# A nanobody against a Rhodococcus DUF3263 protein

Let's begin with the surface our nanobody covers. On the target, a DUF3263 domain-containing protein from Rhodococcus, it takes in a helix near the N-terminus, the loop that follows, part of a later helix and some of the C-terminal tail.

The target sequence is: MTKDELAMLDFAVKWAPFGGGDEHILPEFGVFPAVFYRRLQRLLTRHPSVNDSVRRRLDELCTVKLTPARPDRRRSHSRVPTMH

The starting nanobody is: QVQLVESGGGLVQPGGRLRLSCAASGFVSSILFEQWYRQSPGTERELVAAILSDGSRTDYGDSVKGRFTISRDNAKTTVYLEMNSLKPEDTATYYCSAVGTRGEYWGRGTQVTVSS

Modelled complex:
């Protein structure tokens, strides 16, 4: 994983519980949010070693951000990760 | 990796207050945010509150907004949940969670019981 990929992963995890950090993406990464989230999806595909719980959080975030707005649609991310 | 230990749970009357603590140890520099969840038997876990590891941002579940406050002491790597105006429906096991790029870590929980 490159330094740039680690920075994207770090940023995405940090802001995930707050609905993403969209207003910070352009200043920090030089791209618009849609480009960032498409790159994040590809990053997750390229790196199967990303922790499963982290992957689930970020896959859900990318889906929300890359899907056109849908009134009254709820995501099933309210489920808590299983404790082991 | 990271160990989380909750404390401060107990029995309290309706309208009372409690302060929960979550002490983190181990490889804590990898943690990006912490959370409190709660669960009663036969129910799904409910997100109670979340905080960035630098303390700069918080968020709350709708059922606790205005009554609970999450905070942290960065020097001690400890996260707190101040619980005010407690109700019987707040009765649950409260779990601390910490999340970073390497994984998600959970404490064993602490019981909070709100009853007359």
């Amino acid at each position: 994983m490159t330094k740039d990929e680690l920075a994207m992963l770090d940023f995405a995890v940090k802001w995930a519980p707050f609905g993403g950090g969209d207003e910070h993406i352009l200043p920090e990464f030089g791209v618009f949010p849609a480009v960032f989230y498409r790159r994040l999806q590809r990053l997750l595909t390229r790196h199967p070693s990303v922790n499963d719980s982290v992957r689930r959080r970020l896959d859900e975030l990318c889906t929300v951000k890359l899907t056109p707005a849908r009134p009254d649609r709820r995501r099933s991310h309210s489920r808590v990760p299983t404790m082991h | 990796q990271v160990q989380l230990v909750e404390s401060g749970g107990g029995l309290v009357q309706p309208g009372g207050r409690l302060r929960l603590s979550c002490a983190a140890s181990g490889f804590v520099s990898s943690i990006l945010f912490e959370q409190w969840y709660r669960q009663s038997p036969g129910t799904e876990r409910e997100l109670v509150a979340a905080i960035l590891s630098d303390g700069s941002r918080t968020d709350y579940g709708d059922s606790v907004k205005g009554r609970f406050t999450i905070s942290r002491d960065n020097a001690k790597t400890t996260v707190y949940l101040e619980m005010n105006s407690l109700k019987p429906e707040d009765t649950a096991t409260y779990y601390c969670s910490a999340v970073g790029t390497r994984g998600e870590y959970w404490g064993r929980g602490t019981q909070v019981t709100v009853s007359s």

Numbering runs sequentially along each chain, not by an antibody scheme. Every structure and binding effect here is computed, and nothing has been measured.

The target's first helix presents Leu9, Asp10, Val13, Lys14 and Trp15, followed by Pro17 and Phe18 in the loop. The nanobody's CDR1 lies over the middle of this stretch and CDR2 over its aromatic end. CDR3 reaches from Leu9 across to Ser53 and Arg57 on the later helix, while the framework meets the tail at Val80 and Met83.

We compare each variant with the reference, the best design so far. Edits always refer to the nanobody.

## L32F and R102S

With L32F in CDR1 and R102S in CDR3, the nanobody is far less likely to bind, by the model. In the reference, its Leu32 rests against the target's Asp10, Val13 and Lys14, and its Arg102 only grazes the target's Asn51. The variant has no reliable placement, so we cannot tell which edit is responsible.

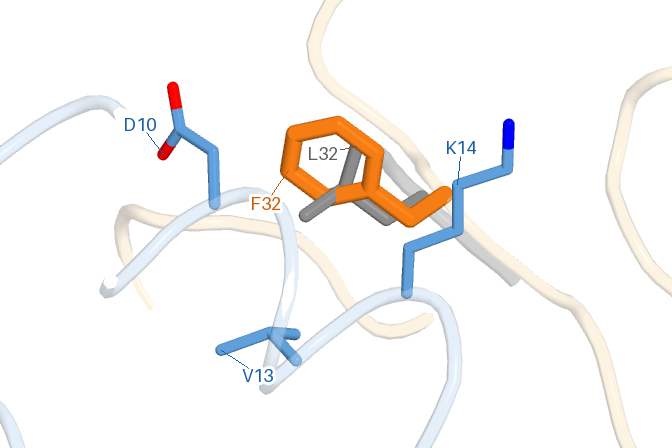
L32F beside target Asp10, Val13 and Lys14, with the old side chain in gray, the new one in orange and the target's residues in blue. Throughout, dashed lines are the polar contacts of just the one model drawn; the text counts only contacts that most of the models share.

## R57K and T101V

Together, R57K in CDR2 and T101V in CDR3 are predicted to be advantageous. The binder's Arg57 touched the target's Phe18, and lysine lies along Trp15 as well. Val101 keeps threonine's contacts with the target's Leu9 and Asp10 but loses Val13. Trading a hydroxyl for a methyl may suit the neighbouring leucine, though either edit could supply the gain. This pair goes into the reference.

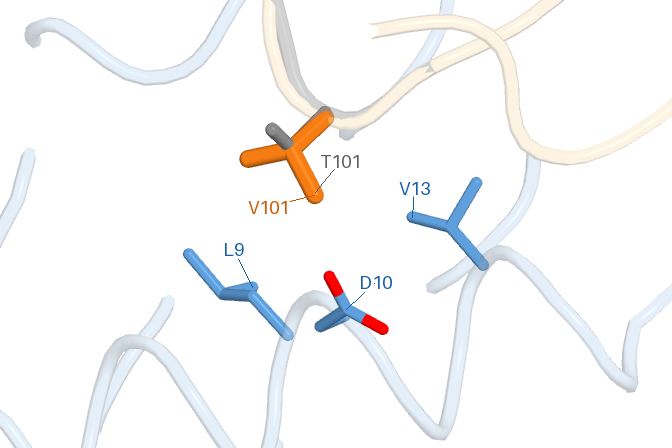
T101V with target Leu9, Asp10 and Val13.

## L32W and T58Y

Next come L32W and T58Y, which the model finds tolerated, with no real change. Trp32 covers the same three target residues as leucine and adds a hydrogen bond to Asp10. In CDR2, Tyr58 skims the target's Phe18, as threonine did. The extra bond brings no net predicted gain, and we keep the reference.

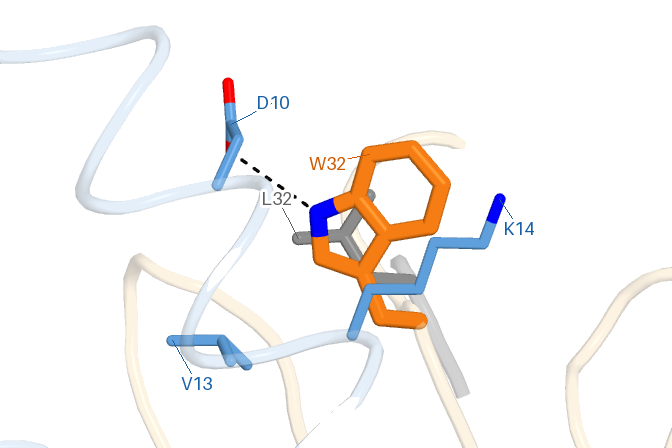
L32W with target Asp10, Val13 and Lys14.

## L52F and R102I

The combination of L52F and R102I is predicted to be severely damaging. Leu52 in CDR2 had nestled against the target's Lys14, Trp15 and Phe18, while the binder's Arg102 hardly met the target. Now the model cannot settle on a complex. A rigid ring may crowd the first site, but the isoleucine could equally be at fault.

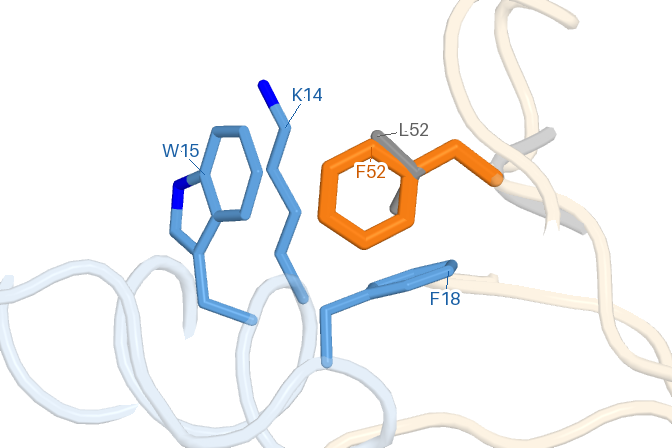
L52F laid onto the earlier design's pose, with target Lys14, Trp15 and Phe18.

## L52M

L52M on its own makes the nanobody more likely to bind, by the model. Methionine touches the same target residues as leucine: Lys14, Trp15 and Phe18. The gain presumably comes from fit, since an unbranched, flexible side chain can mould itself to aromatic rings, and sulfur interacts well with them. We carry Met52 forward.

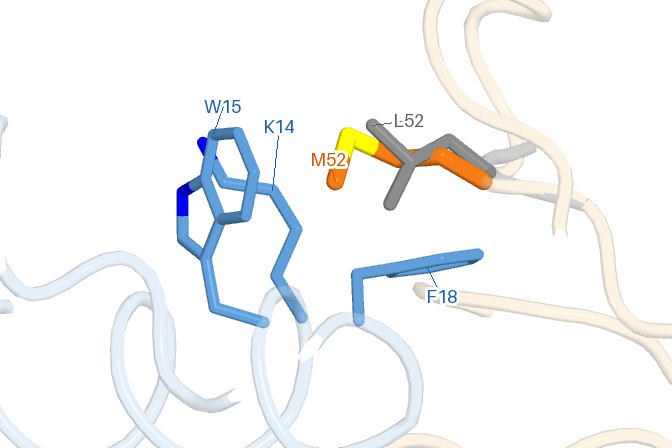
L52M with target Lys14, Trp15 and Phe18, the old binder laid onto the new pose.

## D59T and G103R

D59T in CDR2 with G103R in CDR3 is predicted to be damaging. Thr59 adds the target's Pro17 to aspartate's contact with Phe18. Gly103 brushed the target's Asn51 and Val54, whereas arginine brushes only Asn51. Elsewhere, the binder's Val101 gains a backbone-to-backbone hydrogen bond with Asn51, while its Phe33 and Val99 lose their packing against the target's Arg57. We cannot divide the cost between the edits, and neither stays.

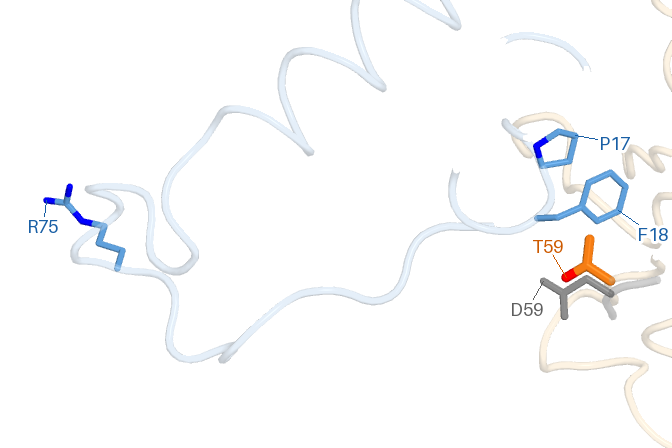
D59T with target Pro17, Phe18 and Arg75.

## K57D and E104F

Introduce K57D and E104F, and the modelled chance of binding falls sharply. The binder's Lys57 lay on the target's Trp15 and Phe18. Its Glu104, in CDR3, made a hydrogen bond to the target's Ser53 and a salt bridge with the target's Arg57. Phenylalanine can make neither, and aspartate lacks lysine's long hydrocarbon stem. Either loss might explain why no convincing complex emerges.

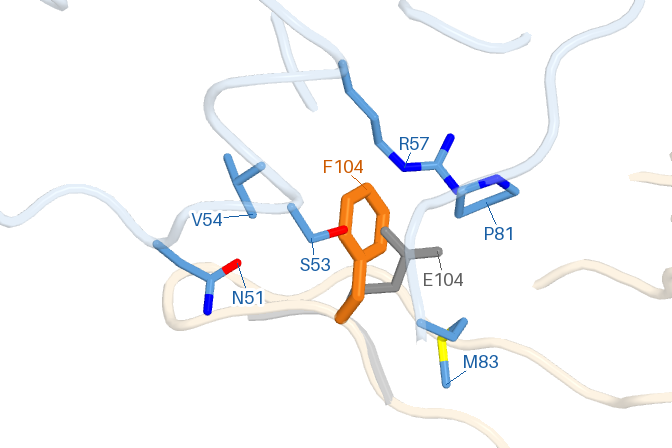
E104F laid onto the earlier design's pose, with target Asn51, Ser53, Val54 and Arg57.

## F33W and G100N

For F33W in CDR1 and G100N in CDR3, the prediction is heavy damage. Phe33 sat against the target's Val13, Pro17 and Arg57. Tryptophan keeps the last two, adds Lys14 and hydrogen-bonds to the backbone of Val13. Asn100, like glycine, only skims the target's Val13 and Val54, and the binder's Val99 comes away from the target's Arg57. These contacts hardly explain so large a drop, although added bulk at either position could strain the fit.

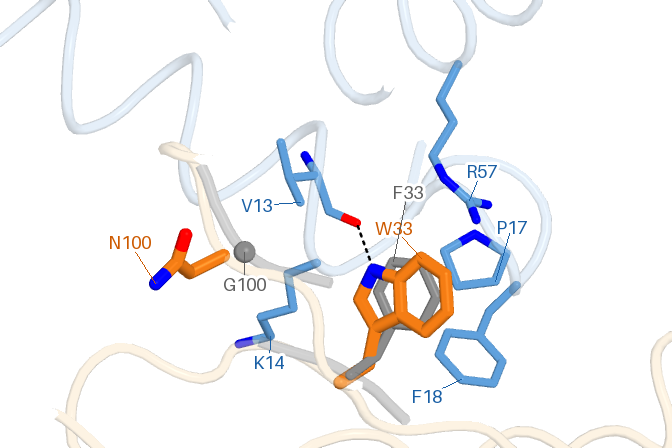
F33W and G100N with target Val13, Lys14, Pro17, Phe18 and Arg57.

## G103N

By the model, the single edit G103N leaves the nanobody less likely to bind. Asparagine keeps glycine's faint contact with the target's Asn51 and loses the one with Val54, while the binder's Val101 regains the target's Val13. Those small shifts offer no clear reason for the decline, and glycine stays.

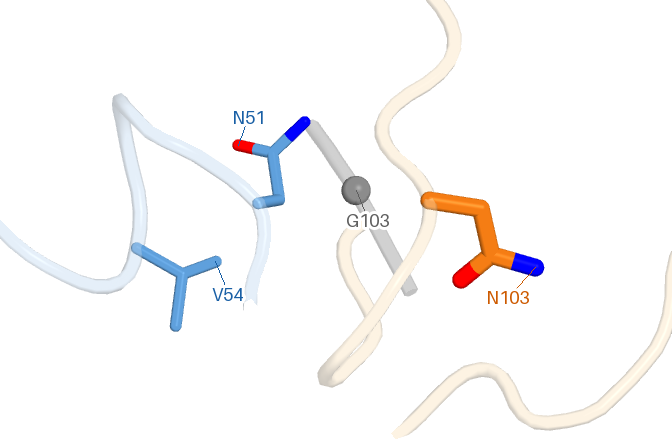
G103N with target Asn51 and Val54.

## M52Q and E104D

M52Q paired with E104D is predicted to be very damaging. Gln52 retains methionine's three target neighbours and even hydrogen-bonds to the backbone of Lys14. Asp104 keeps the salt bridge with the target's Arg57 but no longer reaches Ser53. The binder's Arg102 also picks up a backbone hydrogen bond to the target's Asn51. A polar amide among aromatic rings, or an acid one carbon too short, may outweigh those new bonds.

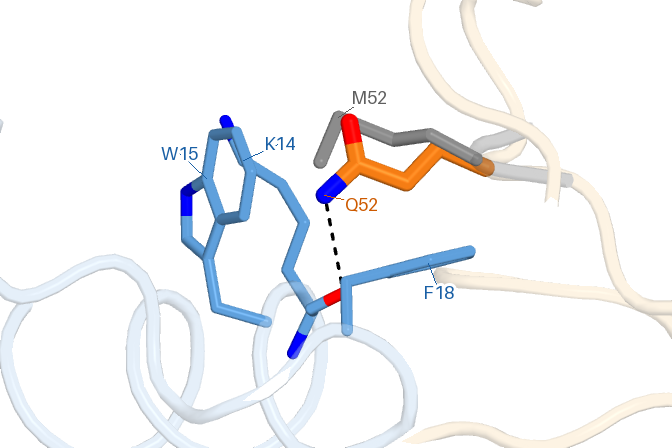
M52Q with target Lys14, Trp15 and Phe18.

## G103Y

G103Y is predicted to be tolerated, leaving us about where we were. Unlike glycine, tyrosine misses the target's Val54, and it only grazes Asn51. As in the variant with Arg103, the binder's Val101 gains the backbone bond to Asn51, and its Phe33 and Val99 leave the target's Arg57. Since this large ring is accepted, size alone seems unable to explain the asparagine result. The reference stands.

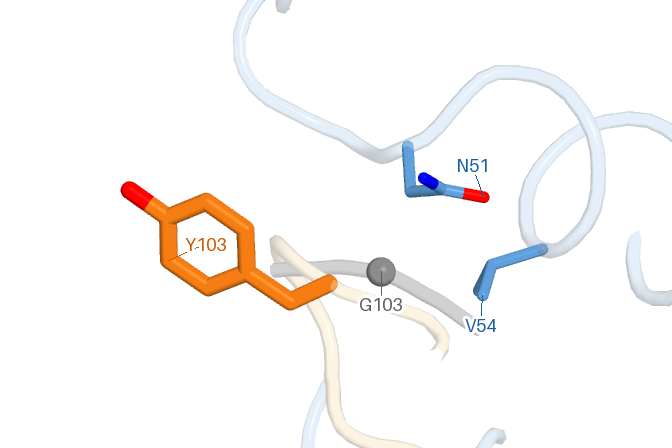
G103Y with target Asn51 and Val54.

## V101K

With V101K, the nanobody becomes much less likely to bind, according to the model. Valine was tucked against the target's Leu9 and Asp10, and the lysine variant cannot be placed with any confidence. You might expect lysine to pair with that aspartate, but the result suggests a site for a compact, uncharged side chain.

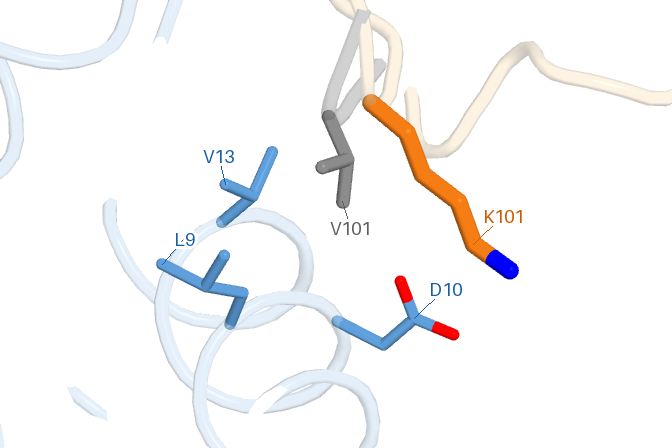
V101K laid onto the earlier design's pose, with target Leu9, Asp10 and Val13.

## G100P

One residue back, G100P is predicted to do severe damage. Gly100 makes only slight contact with the target's Val13 and Val54, yet with proline there is no dependable complex. CDR3 may need glycine's backbone freedom or its small size here, which would also fit the result with Asn100.

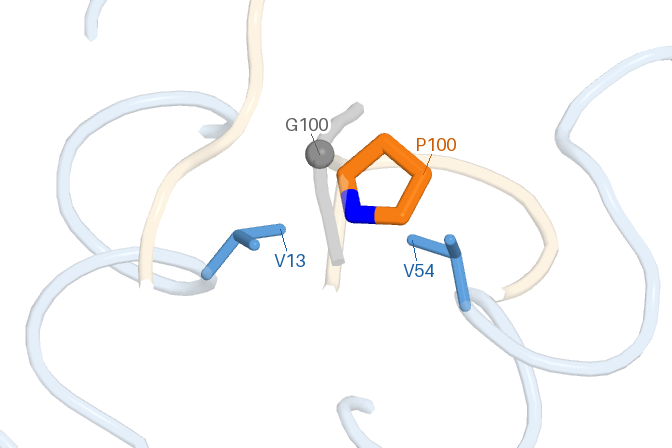
G100P laid onto the earlier design's pose, with target Val13 and Val54.

## L32F

We return to L32F, now by itself, and it is predicted to be damaging. The ring meets the target's Asp10, Val13 and Lys14, just as leucine does. The binder's Phe33 gains the target's Phe18, and its Arg102 makes a backbone hydrogen bond to the target's Asn51. The contacts do not explain the loss, and bulk alone is an unlikely cause, given the neutral variant with Trp32.

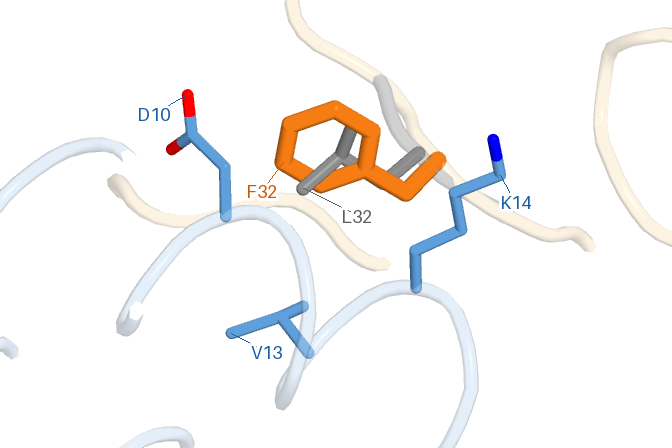
L32F with target Asp10, Val13 and Lys14.

## M52D and D59H

A variant carrying M52D and D59H is far less likely to bind, by the model. Asp52 touches only the target's Phe18, giving up Lys14 and Trp15. His59 merely brushes the target's Pro17 and Phe18, where aspartate had firm contact with Phe18. The binder's Phe33 gains that ring, evidently without making up the difference. A short, charged group at position 52 probably suits this aromatic patch poorly, though the histidine may share the blame.

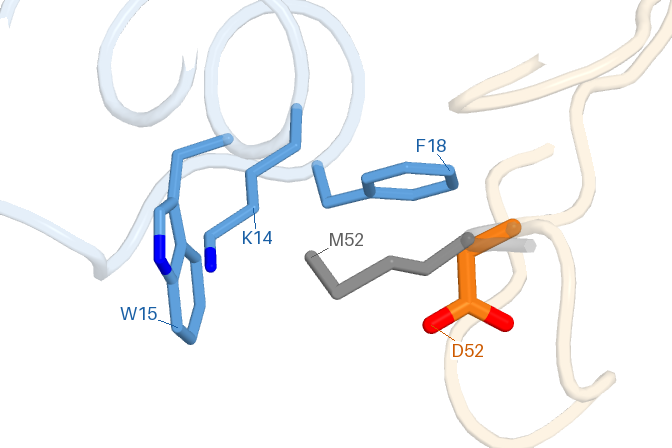
M52D with target Lys14, Trp15 and Phe18.

## L32G and R102Y

The model predicts L32G with R102Y to be advantageous. Gly32 gives up leucine's packing and only skims the target's Val13 and Lys14. Where Arg102 grazed the target's Asn51, tyrosine lies against Met1, Leu6 and Ser49. The binder's Val101 adds the target's Leu6 and the backbone bond to Asn51, while its Phe33 and Val99 let go of the target's Arg57.

That exchange of the Arg57 contacts for a backbone bond also appeared in variants that did not improve. The tyrosine's new, largely hydrophobic patch is therefore a plausible source of the gain, but neither edit is tested alone. Both enter the reference.

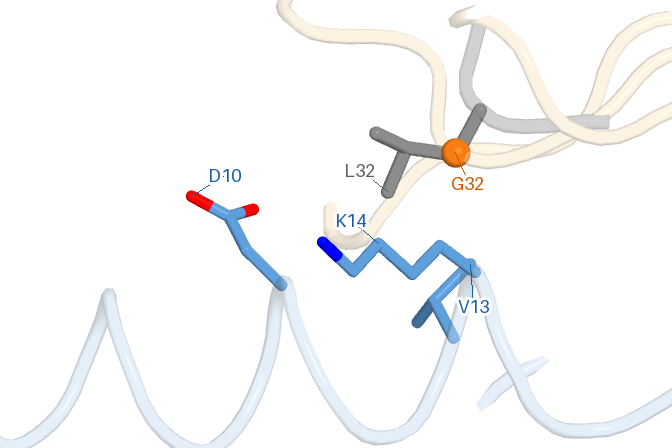
L32G with target Asp10, Val13 and Lys14.

## T58M

T58M makes no appreciable difference to predicted binding. Methionine, like threonine, sits at the very edge of the target's Phe18. This position appears to contribute little, so the reference keeps threonine.

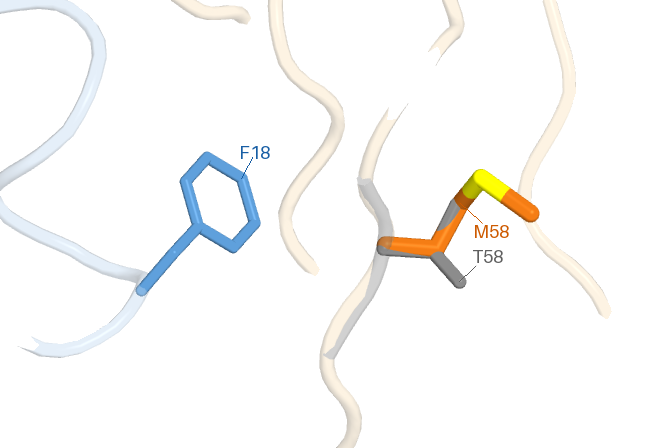
T58M with target Phe18, the old binder laid onto the new pose.

## F33H and T58D

F33H and T58D together are predicted to be tolerated, with neither gain nor loss. Histidine preserves phenylalanine's packing on the target's Val13 and Pro17 and adds a hydrogen bond to the Val13 backbone. Asp58 remains as marginal to the target's Phe18 as threonine was. A modest ring seems sufficient at position 33, and the reference is unchanged.

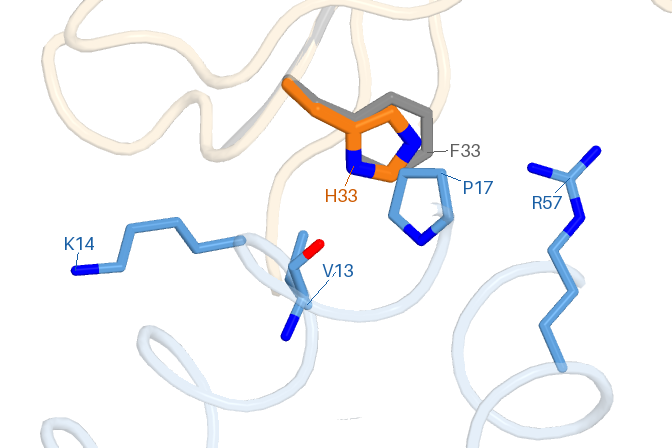
F33H with target Val13, Lys14, Pro17 and Arg57.

## What this target wants from a binder

The best design overall carries L32G, L52M, R57K, T101V and R102Y. By the model, it is far more likely to bind than the starting nanobody, and its interface is predicted with confidence.

Its sequence is: QVQLVESGGGLVQPGGRLRLSCAASGFVSSIGFEQWYRQSPGTERELVAAIMSDGSKTDYGDSVKGRFTISRDNAKTTVYLEMNSLKPEDTATYYCSAVGVYGEYWGRGTQVTVSS

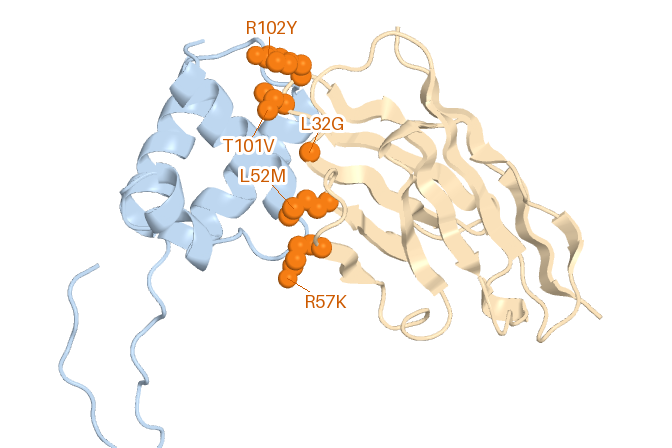
The whole final complex, with the target in pale blue, the binder in pale orange and the side chains that differ from the start as orange spheres.

Around the target's Trp15 and Phe18, the predictions favor flexible side chains with nonpolar length: methionine at binder position 52, the only gain traced to a single edit, and lysine at 57. The binder's Ala50 and Asp59 also rest on Phe18, and a modest ring at 33 covers the target's Val13 and Pro17.

In CDR3, they favor compact valine at 101 against the target's Leu6, Leu9 and Asp10, with its backbone bonded to Asn51. They favor tyrosine at 102, alongside glycine at 32, to reach the target's Met1, Leu6 and Ser49. Glutamate at 104 is long enough to engage both Ser53 and Arg57 on the target. Binder position 58 appears permissive.

The single edits predicted to hurt are proline at 100, lysine at 101, asparagine at 103 and phenylalanine at 32. Paired edits also argue, less directly, against polar or aromatic residues at 52 and against replacing Glu104. Finally, an added hydrogen bond is no assurance of better predicted binding here, where the model seems to care more about well-fitted nonpolar contact.